# Side-chain substitutions in a minibinder for an Activator of Hsp90 ATPase-like protein

The target is the Activator of Hsp90 ATPase-like protein from Abyssicoccus albus.

Target sequence: MTYEYPEIFEMDKKYYVVFKKTFDASPSKVFECITKQTSQWNEMIHFDQVKDGSNFTLQLDETNSSSLTLPILSVSNDELLKLEWPKGYVQFDLHSQSPISTMCSLTQVSETLSNRLIHDITNWHVALINIEQMLLDANHQYDNDDYKPLYDYYVKEMNAL

Starting binder sequence: MKESLSKVMFLSIKFFKKNGTNDLEGYKAFMREKLGDDLTDEELVDFHKELSEIYELVLKQQGQ

The predicted pose of the binder on its target:
């Protein structure tokens, strides 16, 4: 498996992780997958209303009896979704390349470098792989088989910083 | 086999609900029982610190 790795850098005492991935779908289809079919690419994120001033939740246990509520920081339909994330934020940017092609930038910004950040980076990479599969296969279900090899890669990358 | 972040989170919260957030050695033993050697001791210490902070935020949001 050949993976599309992000650019990772430190600037102004923050850590930036920037994934770029082109999807063979319109921006509205990509945005719909991200916001309406979330369980197929992430096991913890839940959306209700996706708009400025709304919140989303992170499910923290199997029964969803514990969850963390976080703000949706900014929304521009089919173009931008910015979420508060522990120790920073995460942002999807969607840019139409054609009616059937979207370039997606997924940016995570963190104030700290930690083992949790390594897991976050890994999980976002797995998320992008799943989003691509959702757009190719209507019957796709969440798959984390890529987690282990990606985590092993990011442990090495982040330890070299 | 490395486990996903969600499984680490779910197990950690299960432990914290029962035992609180002030028992690092109990947490490490519990996580070793569930995950074997998937996480190093250093990783377990870091997860204990960070995930206990997240759990405390949940308790605050729930008025506890």
């Amino acid at each position: 498996m050949t993976y599309e790795y992000p650019e990772i850098f430190e600037m102004d005492k923050k850590y930036y992780v920037v994934f770029k991935k082109t999807f063979d779908a319109s921006p509205s289809k990509v945005f719909e997958c991200i916001t309406k079919q979330t369980s197929q690419w992430n096991e913890m994120i839940h959306f209700d209303q996706v708009k400025d001033g709304s919140n989303f939740t992170l499910q923290l246990d199997e029964t969803n009896s514990s969850s963390l509520t976080l703000p949706i920081l900014s929304v521009s339909n089919d173009e931008l979704l910015k979420l508060e994330w522990p120790k920073g934020y995460v942002q999807f940017d969607l840019h139409s390349q054609s009616p059937i092609s979207t370039m997606c930038s997924l940016t995570q910004v963190s104030e700290t470098l930690s083992n949790r950040l390594i897991h976050d980076i890994t999980n976002w990479h797995v998320a992008l792989i799943n989003i691509e599969q959702m757009l190719l296969d209507a019957n796709h279900q969440y798959d984390n088989d890529d987690y282990k090899p990606l985590y092993d890669y990011y442990v090495k990358e982040m330890n070299a910083l | 086999m490395k486990e996903s972040l969600s499984k680490v989170m779910f197990l950690s919260i299960k432990f914290f609900k029962k035992n609180g957030t002030n028992d690092l050695e109990g947490y490490k033993a519990f996580m070793r029982e569930k995950l074997g050697d998937d996480l190093t001791d250093e990783e377990l210490v870091d997860f204990h610190k960070e995930l206990s902070e997240i759990y405390e935020l949940v308790l605050k949001q729930q008025g506890q």

All structures of the complex are computed models, and every binding outcome is a prediction rather than a measurement.

Variant 1. Per the model, F10L probably lowers affinity for the target. F10, in the binder's first helix, lies against target M44 and the stretch from Q59 to E62. Leucine keeps D61 and E62 but loses M44, Q59 and L60, and binder K17 and E50 lose hydrogen bonds to target S66 and S114. A few contacts form elsewhere, but they apparently cannot replace the broad nonpolar face of the ring.

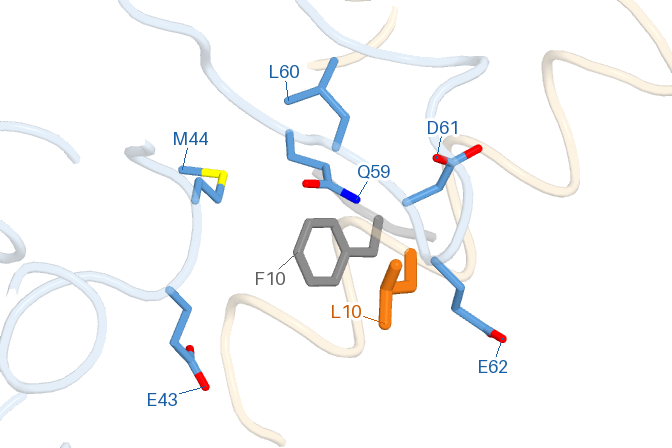
F10L with target M44 and Q59 to E62, showing the old side chain in gray, the new one in orange and target residues in blue. Dashes in these pictures mark polar contacts in a single prediction; some don't hold up in repeat predictions, and the text doesn't count them.

Variant 2. S4I probably makes a worse binder. Position 4, in the binder's N-terminal loop, rests against target Y147 whether it is serine or isoleucine, so the larger side chain finds no new partner. Meanwhile, binder E3 comes close to target E43, and repulsion between these two negative charges may account for the decline.

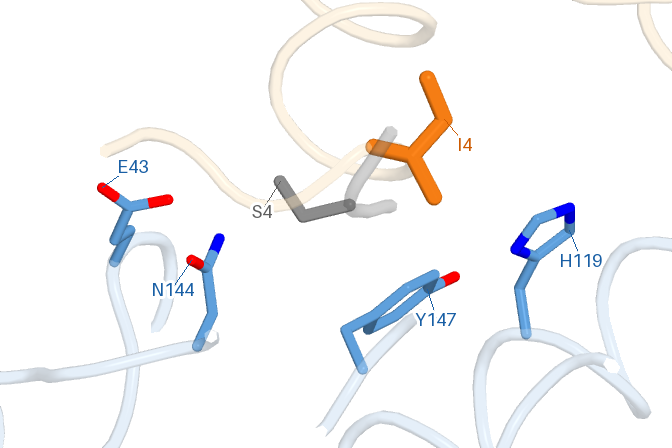
S4I with target E43, H119, N144 and Y147.

Variant 3. The prediction classes E50R as affinity-reducing. E50, in the binder's third helix, forms a salt bridge with target R116 and a hydrogen bond with S114. Reversing its charge would put two arginines side by side. The binder instead adopts a different pose, in which R50 pairs with target E7, suggesting that the acidic side chain helps hold the original arrangement.

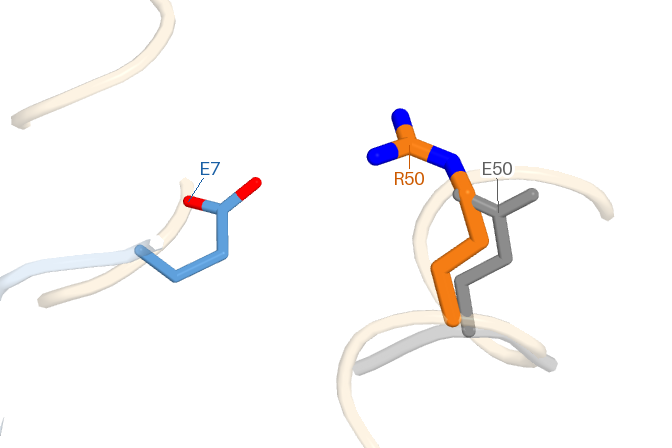
E50R with target E7, with the old binder laid onto the new pose.

Variant 4. For F10R, predicted affinity stays level with that of the best design so far, still the starting sequence. Arginine gives up the ring's contacts with target M44, Q59 and L60, but stays against D61 and E62 and forms a salt bridge with E62. That charge pair, perhaps helped by new hydrogen bonds from binder D46 and Q62 to the target backbone, may offset the lost packing. F10 is retained.

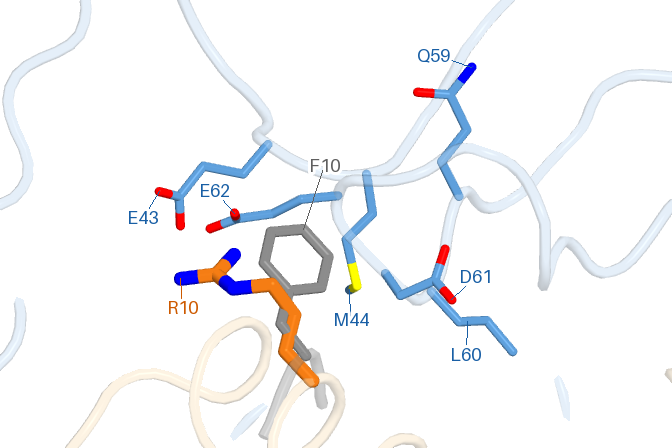
F10R with target M44 and Q59 to E62.

Variant 5. According to the model, F10V probably weakens binding. Like leucine, valine touches only target D61 and E62, and it has no charge with which to compensate. Binder I54 also loses contact with target L60, and binder K17 loses its hydrogen bond to S66. Hydrophobic character alone seems insufficient at position 10.

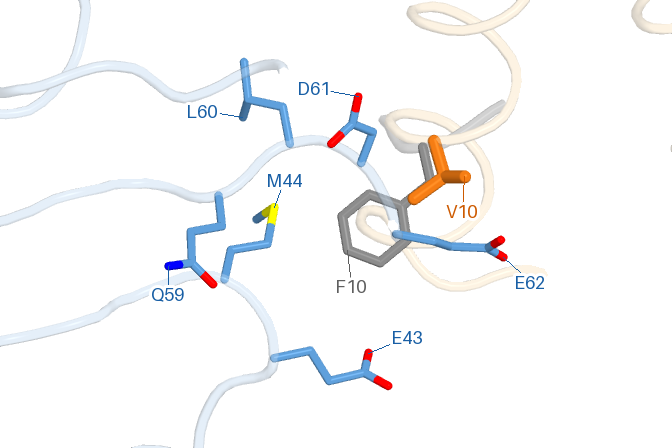
F10V with target M44 and Q59 to E62.

Variant 6. V8I probably makes a better binder. V8, in the binder's first helix, has no consistent contact with the target, whereas isoleucine, longer by one carbon, just grazes target H119. The extra carbon may fill a little space at the edge of the interface, although so light a contact explains the gain only in part. V8I is carried forward.

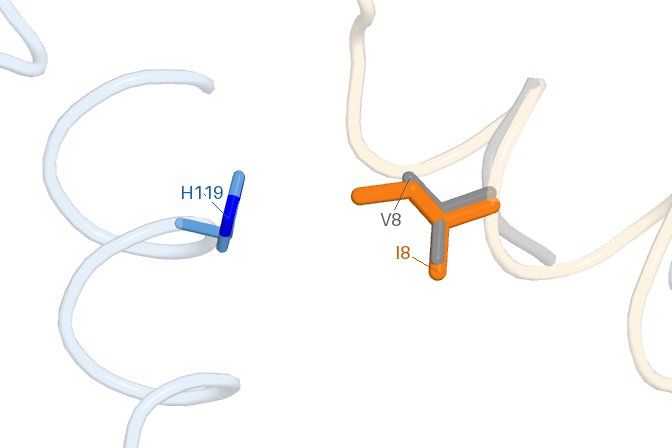
V8I with target H119.

Variant 7. E3M is predicted to be affinity-enhancing. In the binder's N-terminal loop, glutamate only brushes target H119 and Y147, while methionine settles against H119 and Y151. Binder L5 also gains contact with target N123 and Y147. A flexible, nonpolar side chain plausibly suits these rings better than a carboxylate does, enough to outweigh the loss of binder E50's hydrogen bond to target S114 and binder I54's contact with L60. E3M is kept alongside V8I.

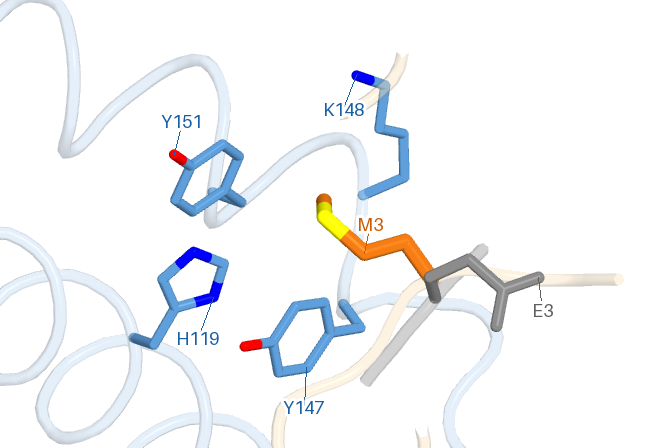
E3M with target H119, Y147, K148 and Y151.

Variant 8. With F10E, predicted affinity falls relative to the best design so far. Of the target residues that the ring covers, glutamate stays against only D61, and it brings its negative charge close to E62. The substitution thus removes nonpolar packing and probably adds repulsion from an acidic target loop.

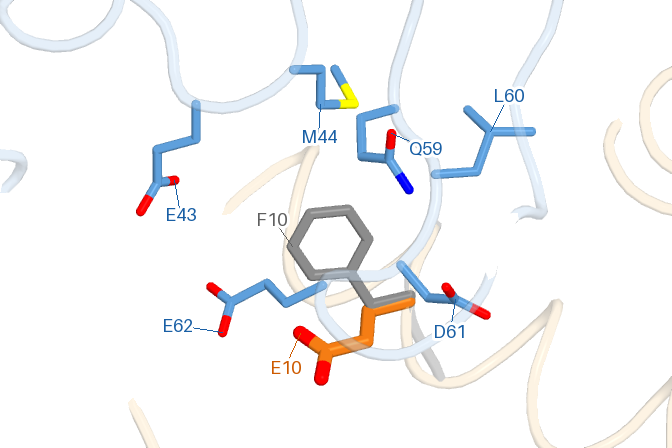
F10E with target M44 and Q59 to E62.

Variant 9. Per the model, V58A probably boosts affinity for the target. V58, in the binder's third helix, touches target S67 and L68, and alanine keeps only L68. Elsewhere, binder I13 gains contact with target D61, binder I54 returns to L60, and binder E50 regains its hydrogen bond to S114. The benefit may come from this resettling of the helices, helped by alanine's strong preference for helical structure. V58A joins the retained substitutions.

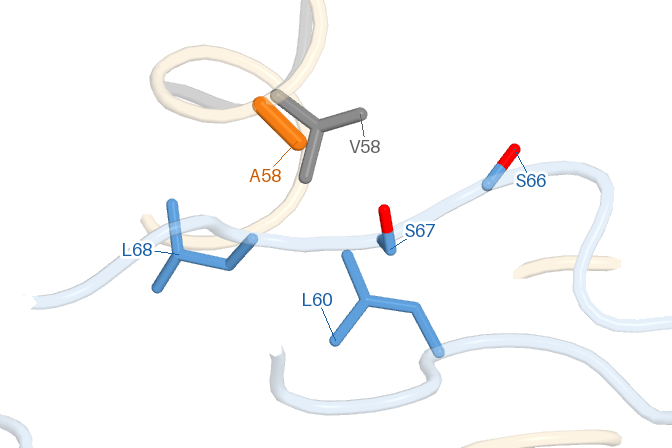
V58A with target L60, S66, S67 and L68.

Variant 10. K2R is probably a neutral change for binding. In the best design so far, K2 of the binder's N-terminal loop forms a salt bridge with target D145, and arginine forms the same bridge. Either positive side chain appears to serve, and lysine stays.

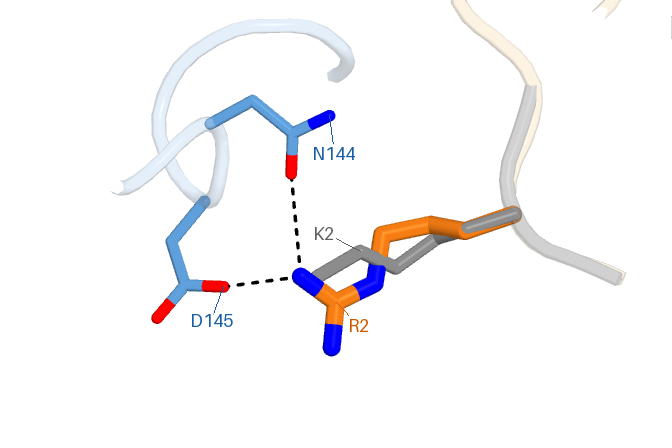
K2R with target N144 and D145.

Variant 11. S4I, now made in the design carrying M3, I8 and A58, is classed as neutral for predicted affinity. Position 4 again stays against target Y147, but the surrounding loop trades partners. Binder K2 exchanges its salt bridge with target D145 for a backbone hydrogen bond to N144, binder M3 leaves H119 and Y151 for N42, and binder M1 reaches Y142. With E3 gone, the repulsion suspected in variant 2 cannot arise, which may explain the different outcome. S4 is retained.

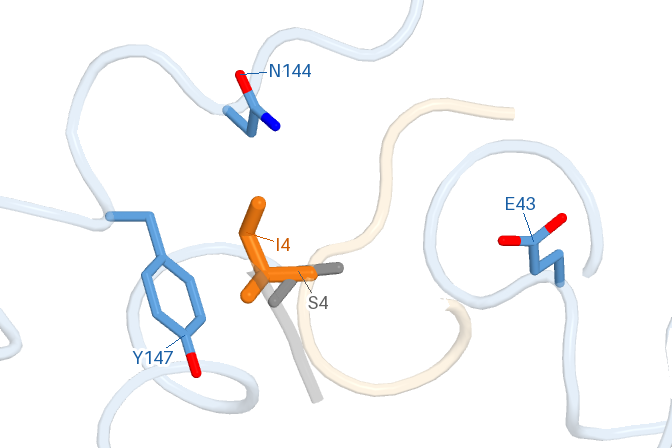
S4I with target E43, N144 and Y147.

Variant 12. For F10M, computed affinity falls below that of the best design so far. Methionine is long and nonpolar, yet it too touches only target D61 and E62. Binder L5 picks up a contact with target M44, but a flexible chain at position 10 seems a poor stand-in for a flat, rigid ring.

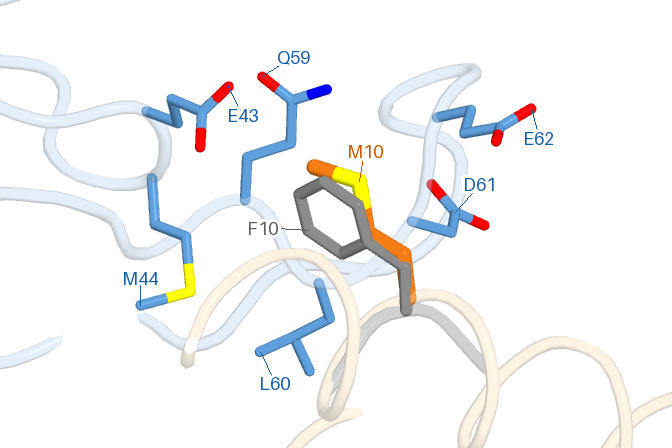
F10M with target M44 and Q59 to E62.

Variant 13. The model indicates that F10R, made in the current background, probably lowers affinity. Arginine again lies against target D61 and E62 and misses M44, Q59 and L60, but this time it forms no salt bridge with E62. The comparison with variant 4 suggests that arginine matches phenylalanine only when that pair forms, and that the pair is unreliable.

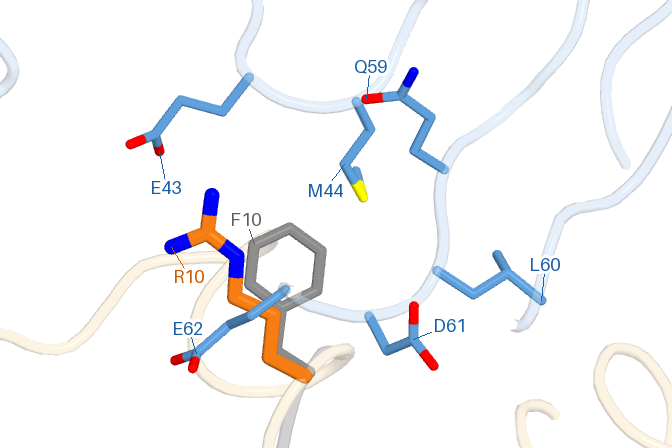
F10R in the later design, with target M44 and Q59 to E62.

Variant 14. F10K probably yields a worse binder. Lysine touches target D61 and E62 without forming a salt bridge to either, and the ring's other contacts disappear. Along the same helix, binder L5 exchanges target Y147 for M44, binder S6 loses M44, and binder K17 loses its hydrogen bond to S66. A positive charge that is merely near the acidic loop appears insufficient.

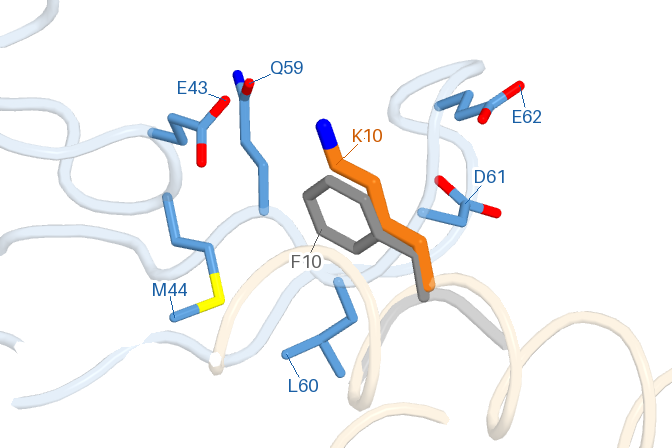
F10K with target M44 and Q59 to E62.

Variant 15. The prediction places A58Y in the affinity-neutral class. Tyrosine gives up alanine's contact with target L68, reaches L60, S66 and S67, and forms a hydrogen bond with S66. However, binder I13 loses target D61 and binder K17 loses its hydrogen bond to S65, so gains and losses may cancel. Since a large ring is tolerated, simple crowding is unlikely to explain why valine fares worse than alanine. A58 stays.

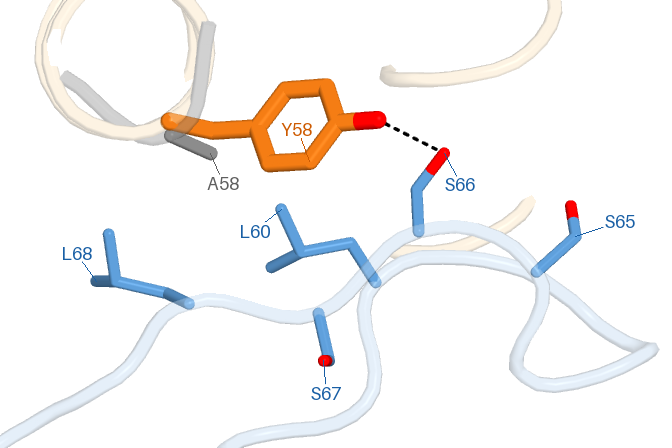
A58Y with target L60, S65, S66, S67 and L68.

Variant 16. For I54V, predicted affinity remains level with that of the best design so far. I54, in the binder's third helix, touches target L60 and P86, and the shorter valine keeps only L60. Binder E50 loses its hydrogen bond to target S114, while binder M3 gains contact with Y147. The P86 contact therefore seems dispensable, and I54 is retained without a clear advantage.

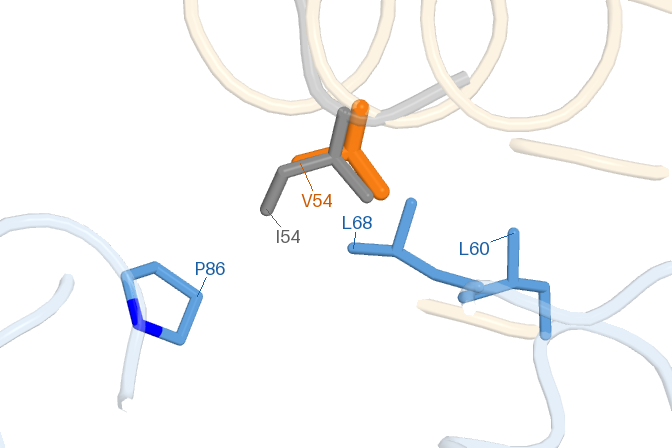
I54V with target L60, L68 and P86.

The best design overall carries E3M, V8I and V58A. It is predicted to bind far better than the starting design, and its interface is modelled with confidence.

Final binder sequence: MKMSLSKIMFLSIKFFKKNGTNDLEGYKAFMREKLGDDLTDEELVDFHKELSEIYELALKQQGQ

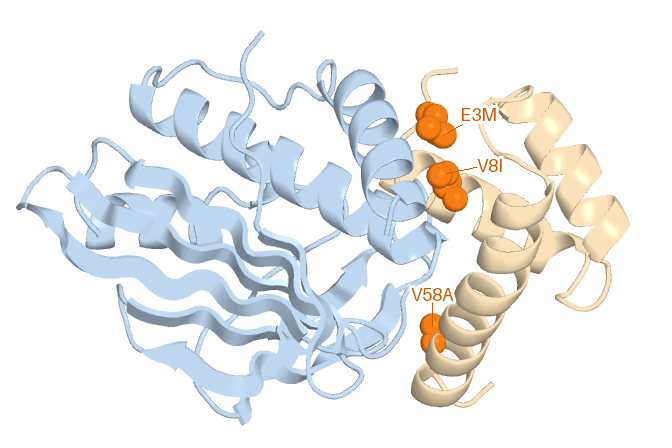
The final complex, with the target in pale blue, the binder in pale orange and the side chains that differ from the start as orange spheres.

The predictions favor a binder that covers two patches of this target with nonpolar side chains. The first centers on target M44 and L60, where binder F10 works alongside M9, I13 and I54. Phenylalanine is the only residue tried at position 10 that spans M44 and Q59 to E62. Leucine, valine, methionine, glutamate and lysine are best avoided there, and arginine at most draws level. Position 54 accepts isoleucine or valine, while position 58, beside target L68, does better with alanine than with valine and also tolerates tyrosine.

The second patch comprises target H119, Y147 and Y151, which binder M3, L5, I8 and F47 cover between them. Here the predictions favor methionine over glutamate at position 3 and isoleucine over valine at position 8, but give no reason to replace serine with isoleucine at position 4.

Around these patches, the models favor complementary charges. Binder position 50 should stay acidic opposite target R116, since arginine there changes the pose and lowers predicted affinity, and position 2 can be lysine or arginine opposite D145. Binder K17 pairs with target D61 and binder E53 with K87, while binder S6, E43, D46 and Q61 form hydrogen bonds with target E43, Y151, N115 and T69, respectively, although no variant tests these positions. The predictions argue against placing a negative charge close to target E62 and, less certainly, close to target E43.